# Mutating a minibinder against a cofactor biosynthesis protein

The target is a dinitrogenase iron-molybdenum cofactor biosynthesis protein from Bacteroidota: MKIAITSLENNKASKMDPRFGRGAFFAVYDSESKEFNFYENEAKDASGGAGPKAAEQVVNLGVNKLLSSDFGPKAKAALESMGIEMLLFSDNEKTVEEILLENL

The starting design is an 83-residue minibinder: SLPKFVGSLVFRDKNGKPVFLVLLMLPSKEEAEKVLSELKKEGKDPNDIEADSLEEAKAIAEKIVAAAAPGSKAMVFPLDDDQ

Structure prediction before any mutation:
């Protein structure tokens, strides 16, 4: 199972990025391998439609559960159609490692 | 788990401005490659398909899905904001 969150930096000590579509990185934890992987968000510099474009990347990473502080309506529609579990979550003190492990 | 794949197309108006993002939900990456190959055979660029209205964009997307594998779907998003 893969759980993901937007991350300000490409390491597990990073704080979450409050943006979904324009967030800097996706932090992904794989509960089977016990590994964290980080991917630059390809949508962050898109001219428009960043939410649905970010959702495309998340699905293609094999993510099952996604945490963010906000999902705009188009991103939400895309993620729902793709069968991804969404969890609204906001925190400015915990690391992405802590957040992902706590929400398995 | 069954593989699934999402590809995307960018539709542009007659002035070349991107106006719609189309997400293609396909049963596999191989089906996505087939869909893109078929579009290129028709002279269509996946990042530059002309559509001047939401109605036209939906009609084009439906035609693409109809030629794709069963269970394929499309979603059409206007590019008027980042949401």
């Amino acid at each position: 199972m893969k759980i993901a969150i937007t991350s300000l930096e490409n390491n597990k000590a990073s704080k979450m990025d409050p943006r979904f579509g324009r967030g800097a990185f996706f932090a992904v934890y794989d509960s089977e391998s016990k590994e964290f992987n980080f991917y630059e968000n390809e949508a962050k510099d898109a001219s428009g439609g960043a939410g649905p474009k970010a959702a495309e990347q998340v699905v293609n990473l094999g993510v099952n559960k996604l945490l963010s502080s906000d999902f705009g309506p188009k991103a939400k529609a895309a993620l729902e159609s793709m069968g991804i579990e969404m969890l609204l979550f906001s925190d400015n003190e915990k690391t992405v490692e802590e957040i992902l492990l706590e929400n398995l | 788990s069954l593989p699934k794949f999402v590809g995307s197309l960018v539709f542009r108006d007659k002035n070349g401005k991107p106006v719609f993002l189309v997400l293609l939900m396909l049963p596999s990456k191989e089906e996505a490659e087939k869909v893109l190959s078929e579009l290129k055979k028709e002279g269509k660029d996946p990042n530059d398909i002309e559509a001047d209205s939401l109605e036209e964009a939906k009609a084009i997307a439906e035609k693409i899905v109809a030629a794709a594998a069963p269970g394929s779907k499309a979603m059409v998003f206007p590019l008027d904001d980042d949401q």

The site centers on two helical stretches of the target, A50 to N60 and P73 to M82. They offer nonpolar surface at P52, V59, A78 and M82, alongside polar E56, N60 and S81. Nearby are a glycine-rich loop and the positive charges of R22 and K74.

The binder lays three strands against the helices, while its acidic tail reaches toward the loop and those charges. All structures and binding outcomes here are computed predictions, not measurements. Each mutant is made from the current lead, initially the starting design, and compared with it.

## F5W + L21F

Binder F5, on the first strand, rests against target N60. Binder L21, on the second, lies against target P52 and K53. Both become larger.

The predicted interaction keeps about the strength of the current lead, which stays in place. Both new rings retain the old partners, while binder L23 loses touch with target P52. The extra bulk seems to find nothing new to hold.

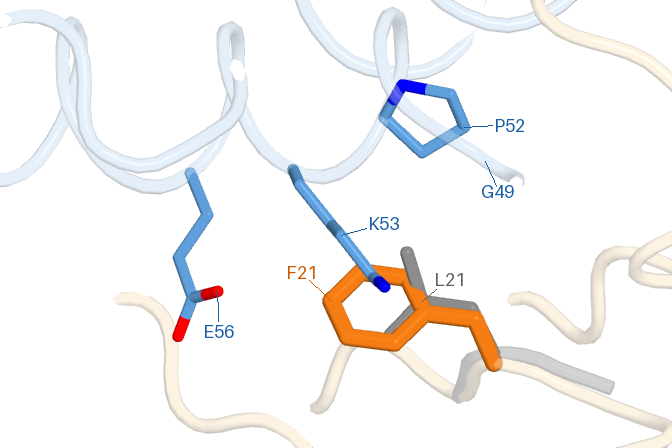
L21F beside target G49, P52, K53 and E56, with the old side chain gray, the new one orange and target residues blue. These views use one predicted model apiece and draw its polar contacts as dashes; the description keeps to bonds found in a majority of the models.

## M25Y + D80E

Binder M25, on the second strand, contacts target S81 and M82. In the tail, D80 forms a salt bridge with target K74.

Set against the current lead, this mutant is a weaker predicted binder. Y25 keeps target M82 and hydrogen-bonds to the backbone of A78, but leaves S81. E80 only grazes target K74. Glutamate preserves the charge, yet its extra length may misplace it; the bulky tyrosine could also contribute.

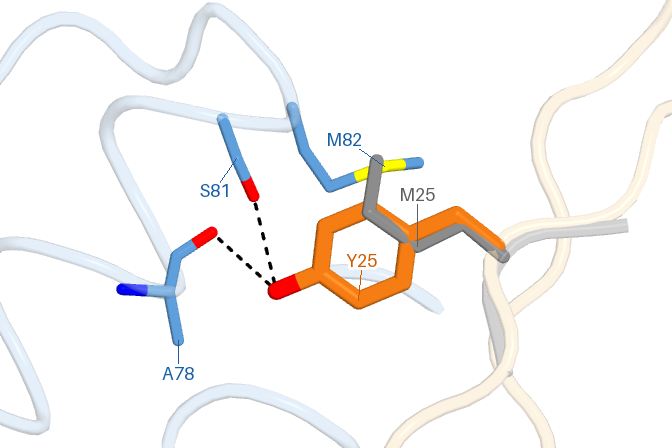
M25Y with target A78, S81 and M82.

## G7V + L21F

Binder G7, on the first strand, just brushes target E56. It becomes valine, while L21, against target P52 and K53, again becomes phenylalanine.

Benchmarked against the current lead, the mutant ranks lower for predicted binding. The contacts are unchanged and do not explain why. Since L21F is tolerated alongside F5W, suspicion falls on the valine, though it is not tested alone.

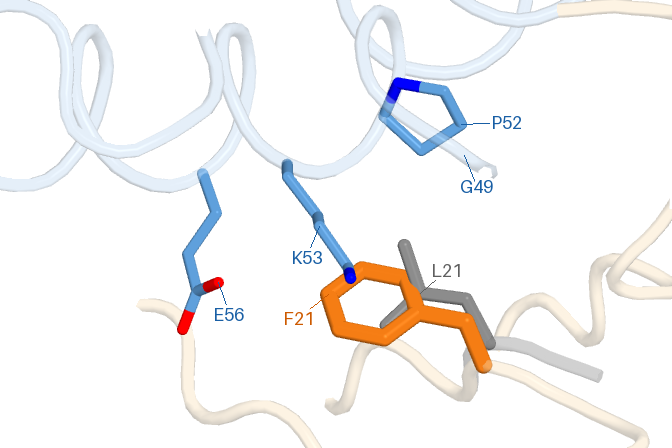
L21F near target G49, P52, K53 and E56.

## F5Q + F77M

Two binder rings are replaced: F5, against target N60, and F77, which reaches from the third strand to target P52, K74 and A78.

This mutant is expected to bind far worse than the current lead. Q5 hydrogen-bonds to target N60, but M77 misses A78. Binder M75 also loses target S81, and D81 loses its backbone hydrogen bond to target G49. The F77 ring spans both helices, and a flexible methionine may brace them less well, although F5Q could share the blame.

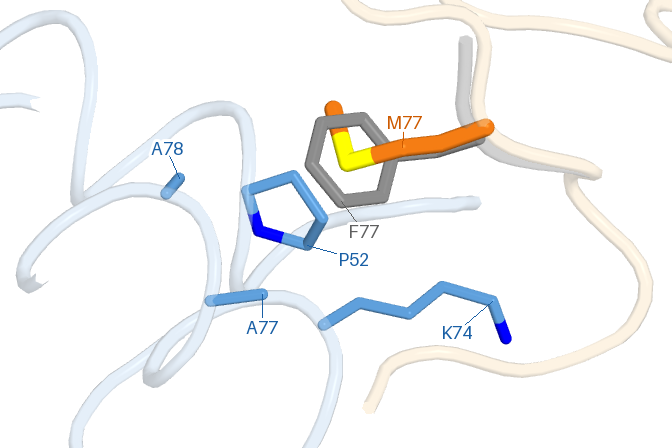
F77M with target P52, K74, A77 and A78.

## F5M + M75F

Binder F5, next to target N60, becomes methionine. On the third strand, M75, which touches target A77, A78 and S81, becomes phenylalanine.

The modelled interaction loses strength against the current lead. M5 scarcely reaches target N60 and F75 retains only S81, though binder L23 picks up target M82. Both mutated positions lose contact, and a rigid ring at 75 may follow the alanine-lined surface less closely than methionine.

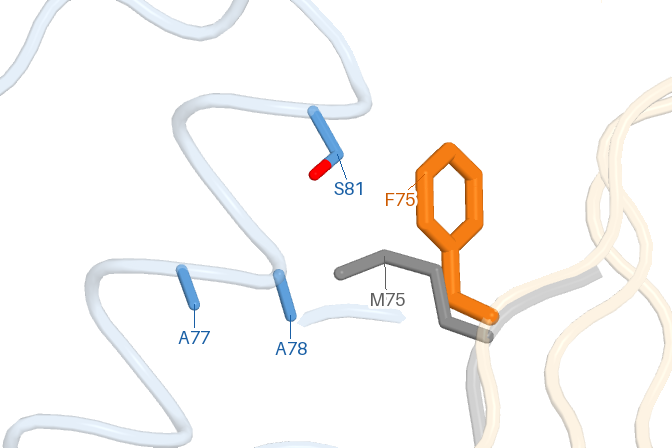
M75F beside target A77, A78 and S81.

## F5L + D82N

Binder F5, against target N60, becomes leucine. In the tail, D82, which makes a salt bridge with target R22 and a backbone hydrogen bond with G51, becomes its neutral counterpart.

Compared with the current lead, this is a weaker binder in the prediction. L5 hardly meets target N60, and N82 has no stable partner. The tail also loses backbone bonds from D81 to target G49 and from Q83 to target K74 and A75. This suggests that the charge at 82 helps position the tail.

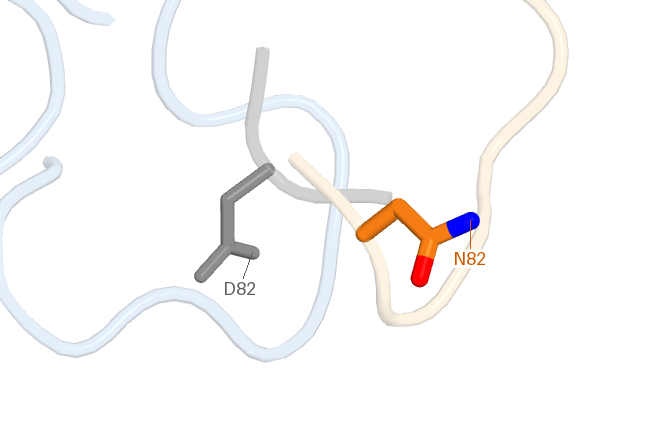
D82N with the old binder laid onto the new pose and no target residue close enough to draw.

## L21I + F77L

Binder L21, against target P52 and K53, becomes its isomer. F77, which contacts target P52, K74 and A78, trades its ring for leucine.

For computed binding, the mutant ranks below the current lead. I21 keeps its partners, but L77 holds only target P52, and binder D81 loses its bonds to target G49 and K74. Binder L23 shifts from target E56 to M82, and L79 gains target G49. The likelier cause is leucine's shorter reach at 77, which may unsettle the tail.

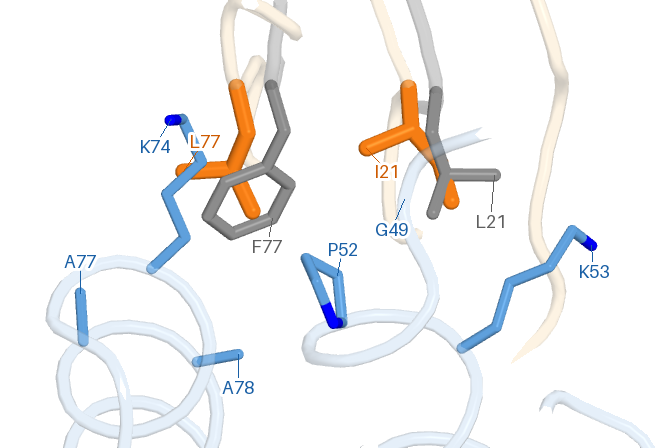
F77L and L21I with target P52, K53, K74 and A78.

## L79Q + D82H

Both mutations lie in the binder's tail. L79 touches target G48, while D82 pairs with target R22 and the backbone of G51.

The mutant is predicted to bind worse than the current lead. Q79 still meets target G48, but H82 loses both of aspartate's interactions and merely skims target K74. As with asparagine, the missing negative charge is a plausible cause.

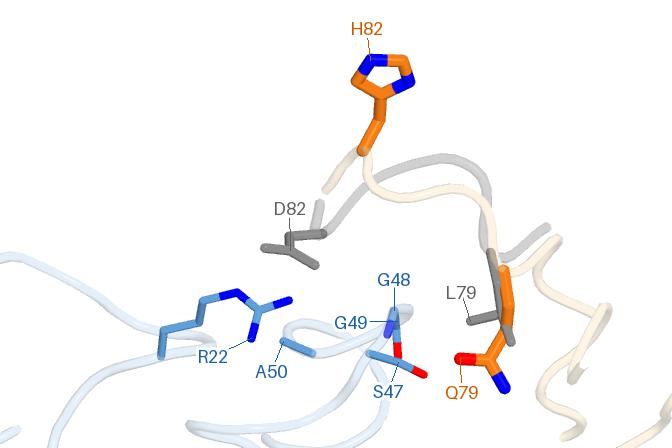
D82H and L79Q with target R22, G48, G49 and A50.

## K4I + Q83L

Binder K4, on the first strand, lightly touches target V59 and M82. The terminal Q83 lies against target G72, P73 and K74, bonding backbone to backbone with K74 and A75.

The predicted interaction roughly matches the strength of the current lead, so neither mutation is kept. I4 stays peripheral. L83 rests only against target P73 but preserves the backbone bonds, which may matter more here than the side chain does.

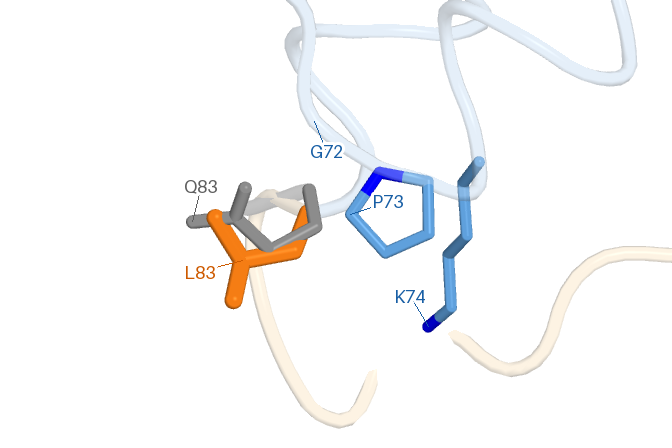
Q83L beside target G72, P73 and K74.

## G7P + L23D

Binder G7, in faint contact with target E56, becomes proline. On the second strand, L23, against target P52 and E56, becomes aspartate.

Set against the current lead, this mutant is a far weaker predicted binder. It cannot be placed reliably on the target, leaving no contacts to interpret. Either change could be responsible: proline removes a backbone hydrogen-bond donor from a strand, and aspartate would bring a negative charge near target E56.

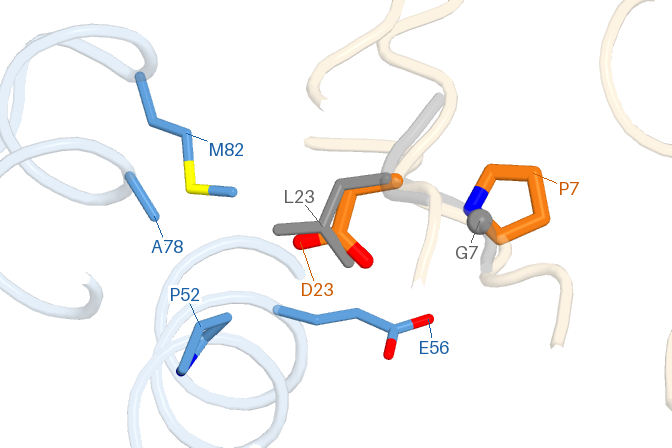
L23D and G7P laid onto the earlier design's pose, with target P52, E56, A78 and M82.

## M25I + F77Y

Binder M25, against target S81 and M82, becomes isoleucine. F77, in contact with target P52, K74 and A78, gains a hydroxyl.

Benchmarked against the current lead, the mutant ranks lower for predicted binding. I25 keeps both partners, while Y77 retains only target P52. The hydroxyl may fit poorly between the helices, though M25I could also play a part.

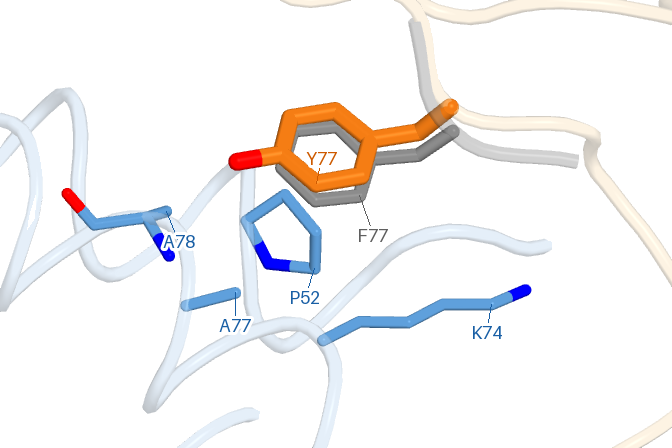
F77Y with target P52, K74, A77 and A78.

## F5H + G7H

Histidine replaces both binder F5, which leans on target N60, and G7, at the edge of target E56.

The mutant is expected to bind better than the current lead, and both mutations carry forward. H5 hydrogen-bonds to target N60, H7 still only brushes E56, and binder L23 loses its contact with E56. A polar ring may suit the target's asparagine, but Q5 also makes such a bond, and a contribution from H7 cannot be excluded.

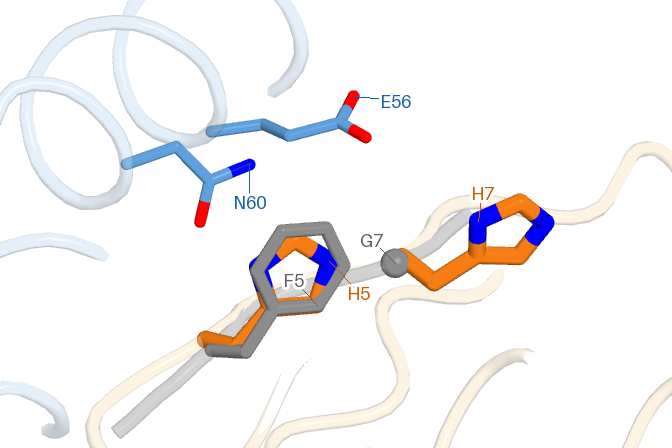
F5H and G7H with target E56 and N60.

## L23A + D81E

Binder L23, now resting on target P52 alone, becomes alanine. D81, which has a backbone bond to target G49 and a salt bridge with K74, becomes glutamate.

The modelled interaction loses a great deal of strength against the current lead. A23 leaves target P52 and only grazes M82, while E81 makes neither of aspartate's bonds. Loosening the strand and the tail together may explain the size of the drop.

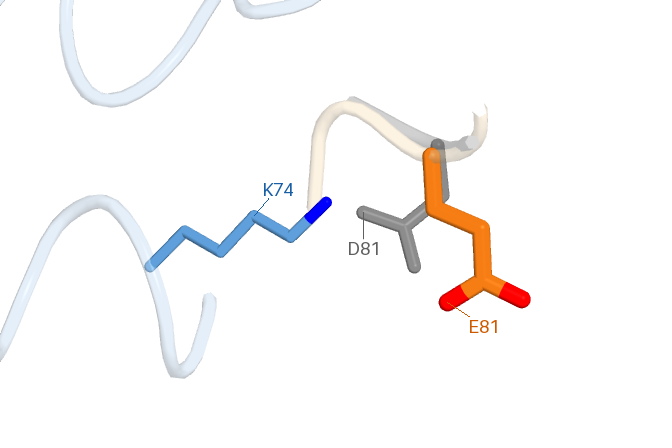
D81E near target K74.

## V6L + Q83N

Binder V6, on the first strand, sits against target E56, V59 and M82, with a backbone bond to N60. Q83 now touches target P73 and bonds to the backbones of K74 and A75.

Set against the current lead, this mutant is a stronger predicted binder and takes its place. L6 keeps valine's contacts, N83 loses the bond to target A75, and binder H5 settles against target N60. Leucine may fill the nonpolar patch more fully, but neither mutation is tested alone.

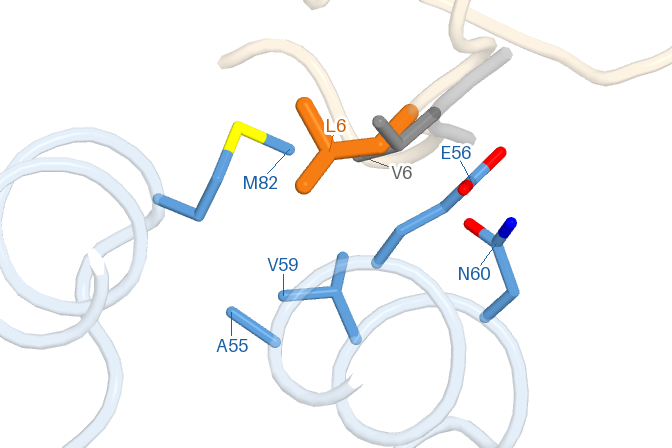
V6L with target A55, E56, V59, N60 and M82.

## K4V + N83D

Binder K4, skimming target V59, N60 and M82, becomes valine. N83, against target P73 and bonded to the backbone of K74, becomes aspartate.

For computed binding, the mutant ranks about level with the current lead, which stays. V4 remains peripheral. D83 contacts target G51 and hydrogen-bonds to the backbones of G72, K74 and A75, while binder D82 gains a backbone bond to target A50. The contacts do not explain why these additions bring no gain.

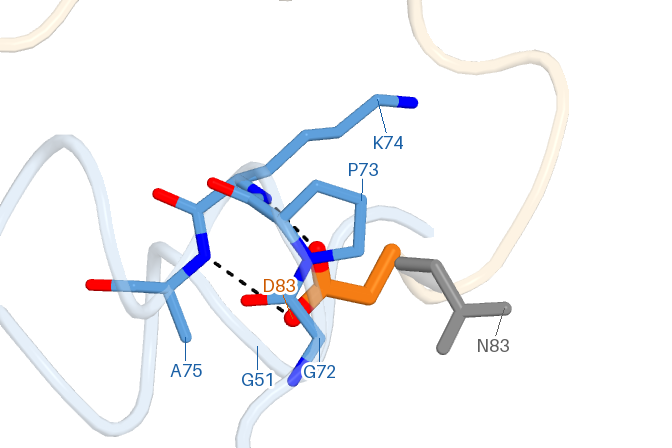
N83D with target G51, G72, P73, K74 and A75.

## L21I + M25A

On the second strand, binder L21, against target P52 and K53, becomes isoleucine. M25, against target S81 and M82, becomes alanine.

The mutant is predicted to bind better than the current lead, and both mutations are kept. I21 holds the same partners, while A25 retains only target M82. Binder K73 gains hydrogen bonds to the side chain and backbone of target S81, although binder P3, M75 and D81 each lose a contact. The small alanine may make room for K73, but isoleucine could share the credit.

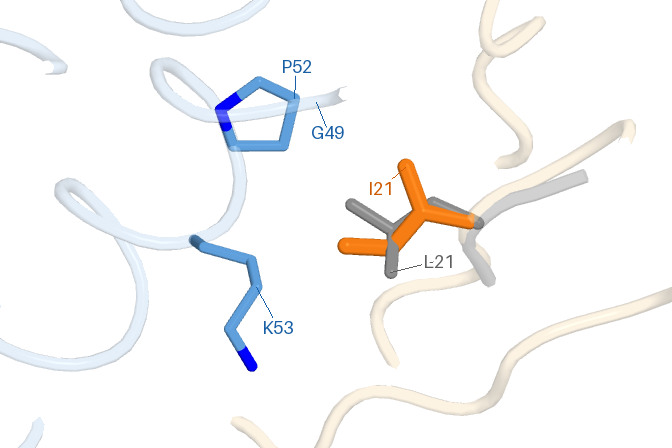
L21I beside target G49, P52 and K53.

## The final design

The best design carries F5H + V6L + G7H + L21I + M25A + Q83N: SLPKHLHSLVFRDKNGKPVFIVLLALPSKEEAEKVLSELKKEGKDPNDIEADSLEEAKAIAEKIVAAAAPGSKAMVFPLDDDN

It ranks far above the starting design for predicted binding, and its interface is modelled with confidence.

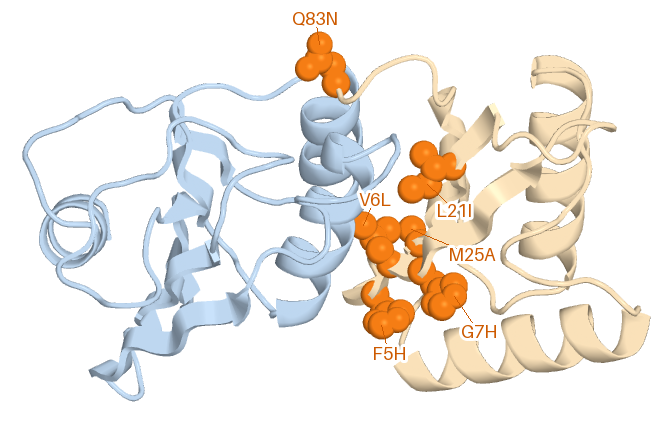
The final complex, with the target pale blue, the binder pale orange and side chains that differ from the start as orange spheres.

## What this target wants

The predictions favor a nonpolar center on the binder: phenylalanine at 77 spanning both helices, methionine at 75 along target A78 and S81, leucine at 23 and isoleucine at 21 against target P52, and leucine at 6 by target V59 and M82. At the edges, they favor hydrogen bonds from binder H5, S8 and K73 to target N60, E56 and S81 respectively, with a small residue at 25. In the tail, they favor aspartates at 80 and 81 for target K74 and at 82 for target R22. Binder positions 4 and 83 appear more forgiving.

The predictions argue against replacing binder F77, lengthening or neutralizing the tail's aspartates, and placing alanine or aspartate at 23, valine or proline at 7, or a ring at 25 or 75. Because the mutations come in pairs, each of these preferences remains an inference.